A phenylalanine on one strand of the target, a BppU N-terminal domain-containing protein from an uncultured Caudovirales phage, sits at the heart of the site this nanobody covers. All structures here are computed, and the effects on binding are predictions that no experiment has checked.

Target: MSLNFSHIKADTFDQVNFELKINDVAKNLTGAIIRMQLRTNADNVTPALSLTSVGSAGITITSPTAGLFRINTQIIDIPVYDYEYDIEIKFADNTVKTYVQGIFSITQEITR

Starting nanobody: EVQLVESGGGLVQAGGSLRLSCVASGITVEDSELAWYRQPPGNERDWVATIVRALRMYADSVKGRFTVSRDNAKNTLYLQMNSLEPEDTATYYCWDDEGRIWGQGTLVTVSS

Numbering is sequential along each chain, not by an antibody scheme. The phenylalanine, target F18, meets L55 and M57 of the nanobody's CDR2. Alongside, nanobody A54, R56 and Y58 form backbone hydrogen bonds with target K21, E19 and N17, respectively. Each variant is built on and compared with the reference, the best design so far.

## Aspartate at 54

A54→D, in CDR2, is predicted to be neutral and is not kept. The aspartate preserves the backbone bond to target K21 and adds packing against target K21 and I22, to no evident advantage.

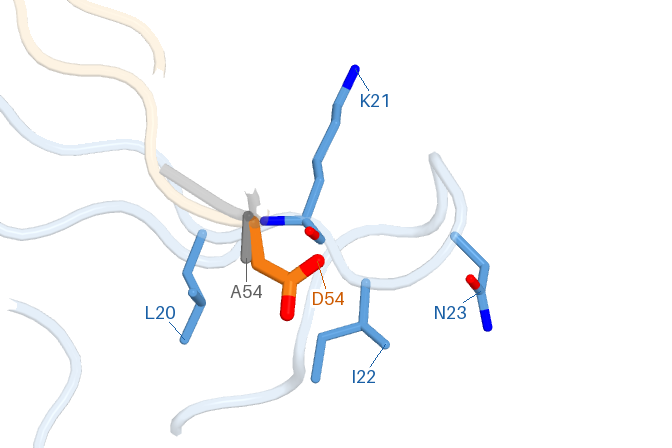
A54→D beside target L20, K21, I22 and N23, with the old side chain gray, the new one orange and target residues blue. These views use one predicted model apiece and draw its polar contacts as dashes; only those that persist from model to model count as bonds in the text.

## Leucine at 57

M57→L comes out ahead in the prediction and becomes the reference. Like methionine, leucine touches target L3 and F18, but it also reaches V16, while nanobody R56 gains a hydrogen bond to the backbone of target K21. The branched, less flexible side chain probably fits this hydrophobic patch more snugly.

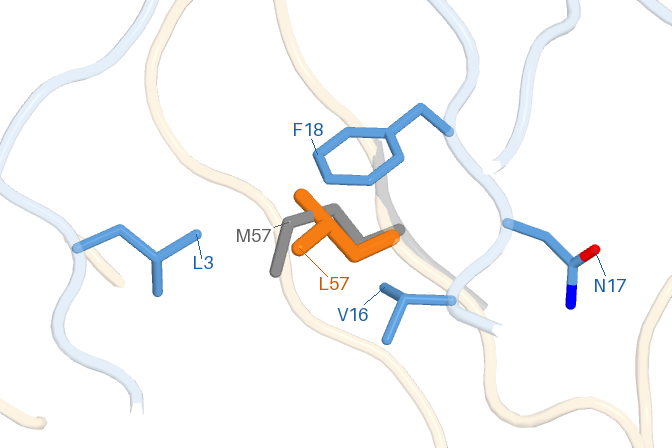
M57→L with target L3, V16, N17 and F18.

## Alanine at 32

S32→A, in CDR1, is predicted to be harmless, and the reference stands. Serine only grazes target M1 and alanine makes no lasting contact, so little seems to be at stake.

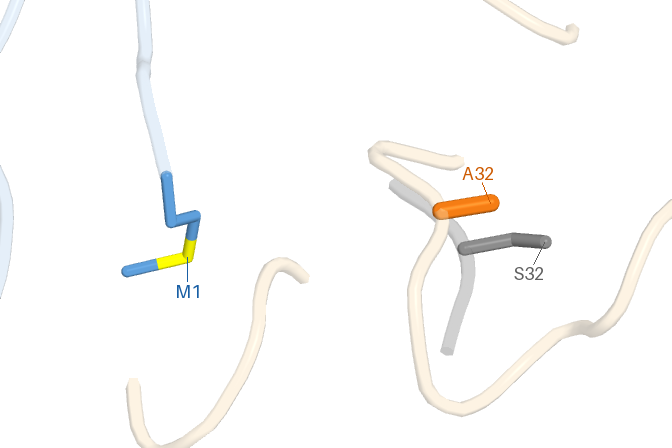
S32→A near target M1.

## Phenylalanine at 52, serine at 58

V52→F/Y58→S falls far behind in the prediction. In the reference, nanobody V52 rests against target M1, and Y58 hydrogen-bonds to target N17 and E19. The variant cannot be placed reliably on the target; crowding at 52 and loss of the ring at 58 are both plausible causes.

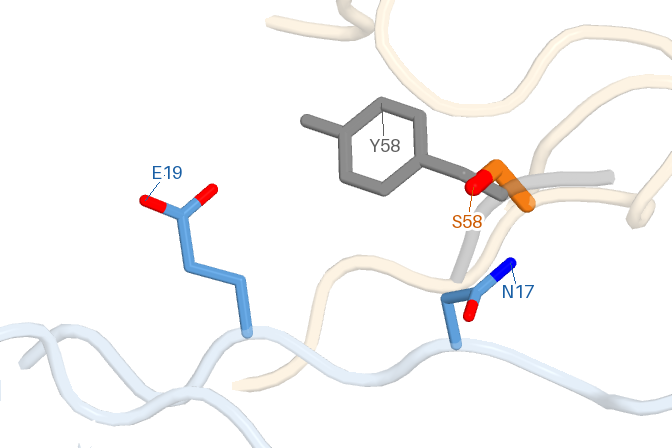
Y58→S with target N17 and E19.

## Leucine at 33, histidine at 55

E33→L/L55→H is predicted to be strongly deleterious. E33, in CDR1, lies against target L3, while nanobody L55 nestles among target F18, L20, Y99 and V100. No dependable complex emerges for the variant. A polar histidine would probably suit that greasy pocket poorly, but neither mutation is tested alone.

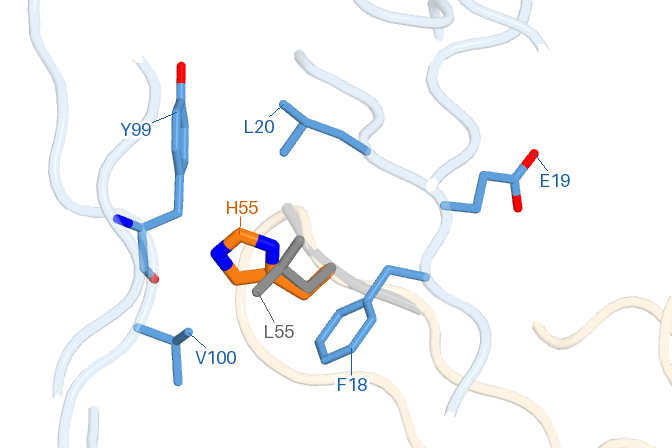
L55→H, with the variant overlaid on the earlier design's pose, among target F18, E19, L20, Y99 and V100.

## Glutamine at 58

Y58→Q is predicted to be very harmful. Tyrosine bonds to target N17 through its backbone and also to target E19; with glutamine, the binding geometry becomes uncertain. Since glutamine offers the same backbone groups, the aromatic side chain may help hold the paired strands in place.

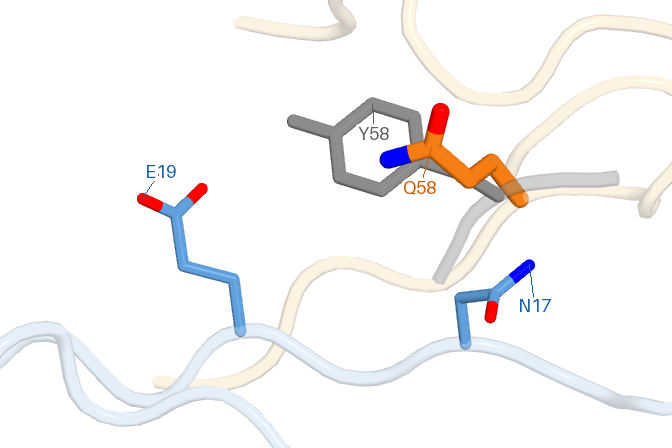
Y58→Q beside target N17 and E19.

## Aspartate at 54, alongside L57

A54→D, now on the L57 background, comes out level in the prediction and is left aside. The backbone bond to target K21 persists, and packing shifts from target Y99 to I22. Nanobody R56 gains contact with target E19 but loses its bond to the K21 backbone, so the changes may cancel.

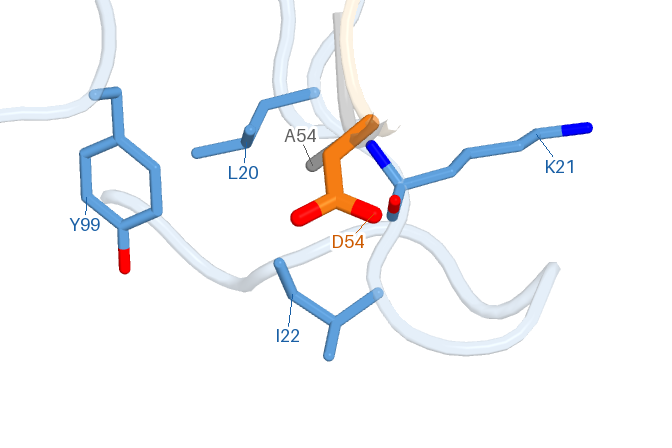
A54→D with target L20, K21, I22 and Y99.

## Alanine at 33

E33→A is predicted to be highly beneficial and joins L57 in the reference. Glutamate leans on target L3, whereas alanine merely brushes target M1 and S2. Nanobody T50 now meets target L3 and framework W47 meets target V16, although Y58 loses its hydrogen bond to target E19. Removing a carboxylate from beside a leucine plausibly lets the nonpolar surfaces settle together.

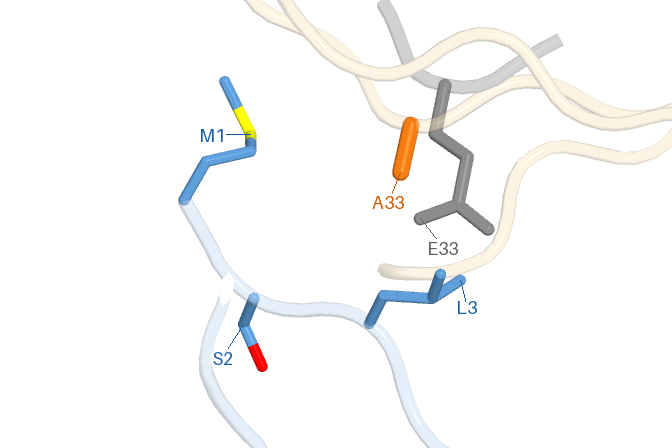
E33→A beside target M1, S2 and L3.

## Lysine at 50, phenylalanine at 53

The prediction puts T50→K/R53→F, both in CDR2, far behind. Position 50 still contacts target L3 and position 53 target M1, but nanobody W47 leaves target V16. A long, charged lysine may be awkward against leucine, though these modest contact changes do not identify the cause.

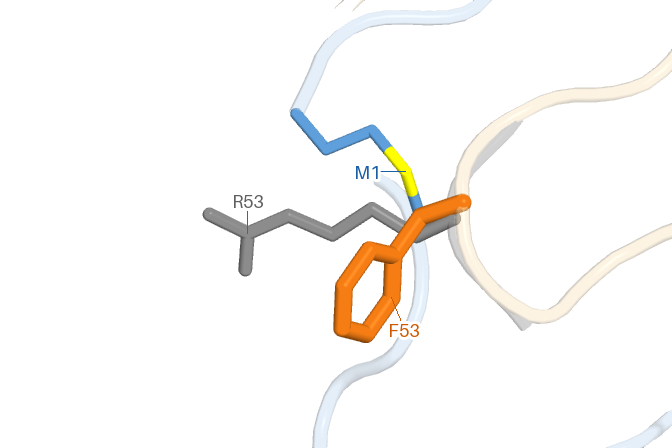
R53→F next to target M1.

## Alanine at 32, alongside A33

S32→A is predicted to be neutral on this background too, and serine stays. Either side chain only skims target M1, suggesting that the hydroxyl contributes little.

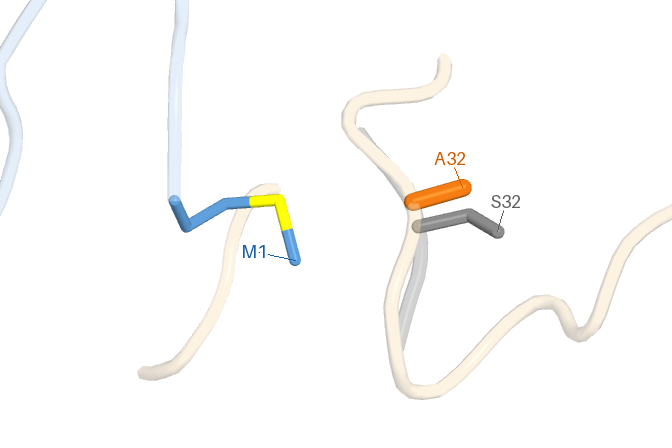
S32→A with target M1.

## Isoleucine at 55, threonine at 56

L55→I/R56→T is predicted to do substantial harm. Isoleucine retains target F18, L20, Y99 and V100 but misses F69. Threonine keeps the backbone bond to target E19, yet gives up arginine's packing on target K21 and salt bridge to D24. Elsewhere, nanobody L57 and Y58 gain contacts while W47 and T50 lose theirs. Poorer pocket filling, the missing charge pair, or both could be responsible.

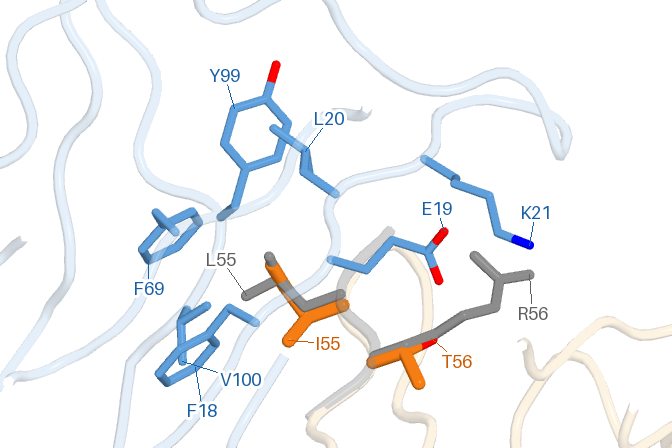
L55→I/R56→T among target F18, E19, L20, K21, F69, Y99 and V100.

## Glycine at 53, aspartate at 54

R53→G/A54→D is predicted to be helpful, and both mutations enter the reference. Glycine largely gives up arginine's contact with target M1. Aspartate keeps alanine's contacts with target K21 and Y99, adding I22 and a salt bridge to target K97, while nanobody V52 reaches target V100. Aspartate alone is neutral on earlier backgrounds, so glycine may let the loop turn it toward the lysine, but no variant isolates glycine's contribution.

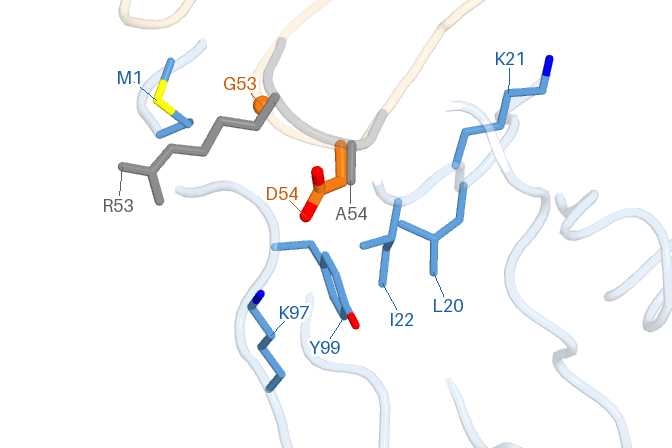
R53→G/A54→D with target M1, L20, K21, I22, K97 and Y99.

## Lysine at 56, threonine at 97

R56→K/D97→T comes out behind in the prediction. Lysine holds the backbone bond to target E19 but loses arginine's packing and its salt bridge to target D24, ending up near the like charge of target K21. In CDR3, threonine trades aspartate's hydrogen bond with the backbone of target N4 for a glancing contact with target L3. Either loss could matter.

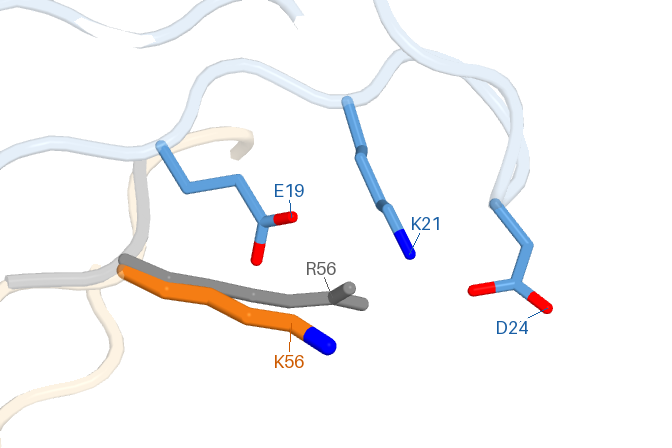
R56→K with target E19, K21 and D24.

## Asparagine at 50, isoleucine at 52

T50→N/V52→I is predicted to be severely deleterious. Asparagine scarcely reaches target L3, where threonine packs. Isoleucine keeps target M1 and L3 but exchanges V100 for S2, and the salt bridge from nanobody D54 to target K97 disappears. Together, the two mutations may displace the loop.

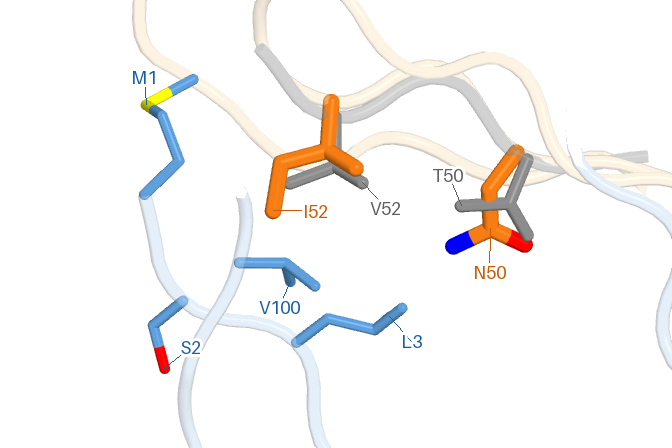
T50→N/V52→I beside target M1, S2, L3 and V100.

## Tryptophan at 53

G53→W trails the reference by a wide margin in the prediction. Tryptophan lies against target M1, which glycine hardly touches, but nanobody D54 loses its salt bridge to target K97. This fits the idea that a small, flexible residue here helps position the aspartate.

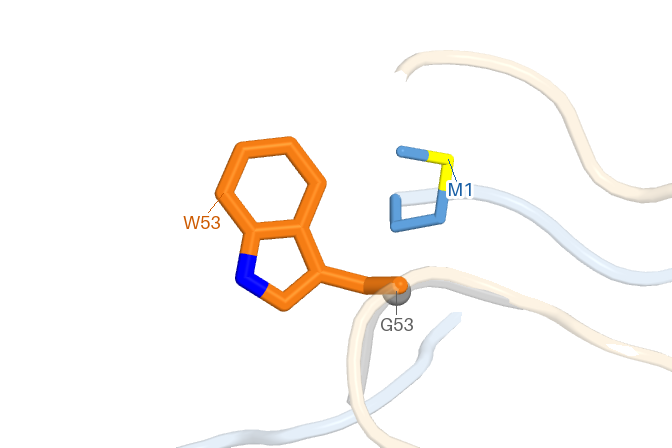
G53→W next to target M1.

## Histidine at 57

L57→H is predicted to be very harmful. Leucine sits on target V16 and F18, whereas the histidine variant has no trustworthy placement from which to read contacts. A polar ring is probably a poor match for this hydrophobic surface.

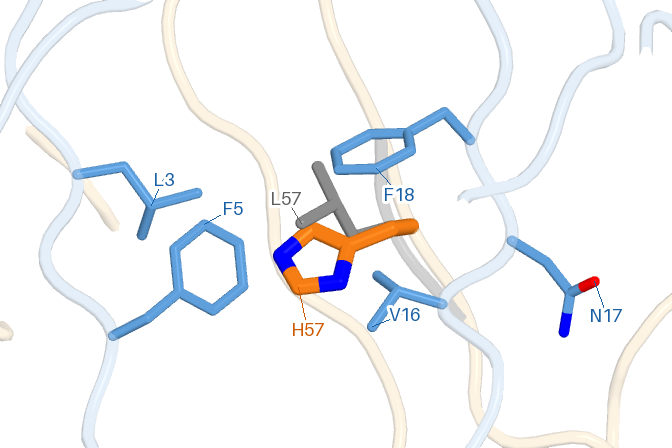
L57→H with target L3, F5, V16, N17 and F18.

## Glutamine at 57

L57→Q lands far behind in the prediction. Glutamine touches target V16 and F18 just as leucine does, so the contacts alone do not explain the drop. The likely cost is burying an amide without hydrogen-bond partners.

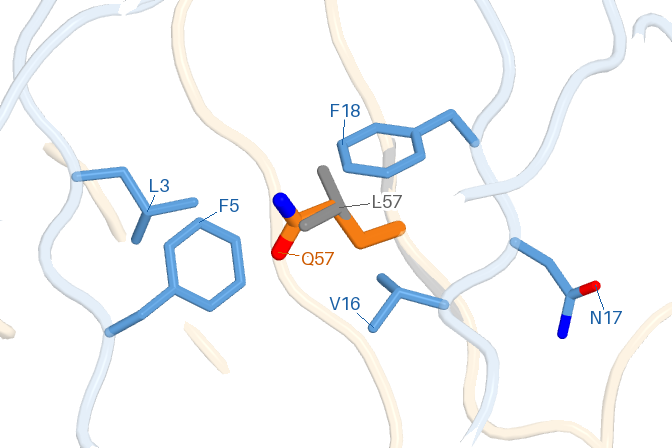
L57→Q among target L3, F5, V16, N17 and F18.

## What the target wants

The best design carries E33→A/R53→G/A54→D/M57→L. It comes out far ahead of the starting nanobody in the prediction, with a confidently modeled interface.

Final nanobody: EVQLVESGGGLVQAGGSLRLSCVASGITVEDSALAWYRQPPGNERDWVATIVGDLRLYADSVKGRFTVSRDNAKNTLYLQMNSLEPEDTATYYCWDDEGRIWGQGTLVTVSS

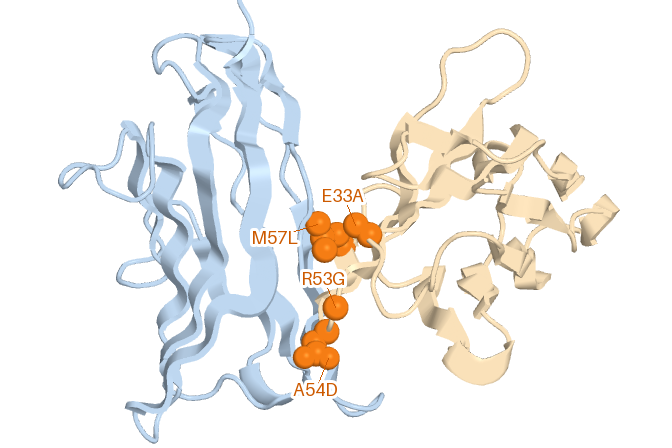
The whole final complex, with the target pale blue, the nanobody pale orange and side chains that differ from the start as orange spheres.

The predictions favor a CDR2 that pairs its backbone with target N17, E19 and K21 and sets hydrophobic side chains around target F18. Leucine is the best residue tried at nanobody position 57, and tyrosine at 58. Leucine also appears to suit position 55, reaching target F69, although its replacements come only in double mutants.

Around this core, the favored design matches charges, with nanobody R56 facing target D24 and D54, preceded by glycine, facing target K97. Near the target's N-terminus, the predictions prefer alanine to glutamate at nanobody position 33 and accept serine or alanine at 32. They also support keeping nanobody T50, V52 and D97, on the weaker evidence of paired mutations.

They disfavor polar side chains at 57, small or flexible polar replacements for Y58, and a bulky aromatic at 53, even one that adds contact with the target.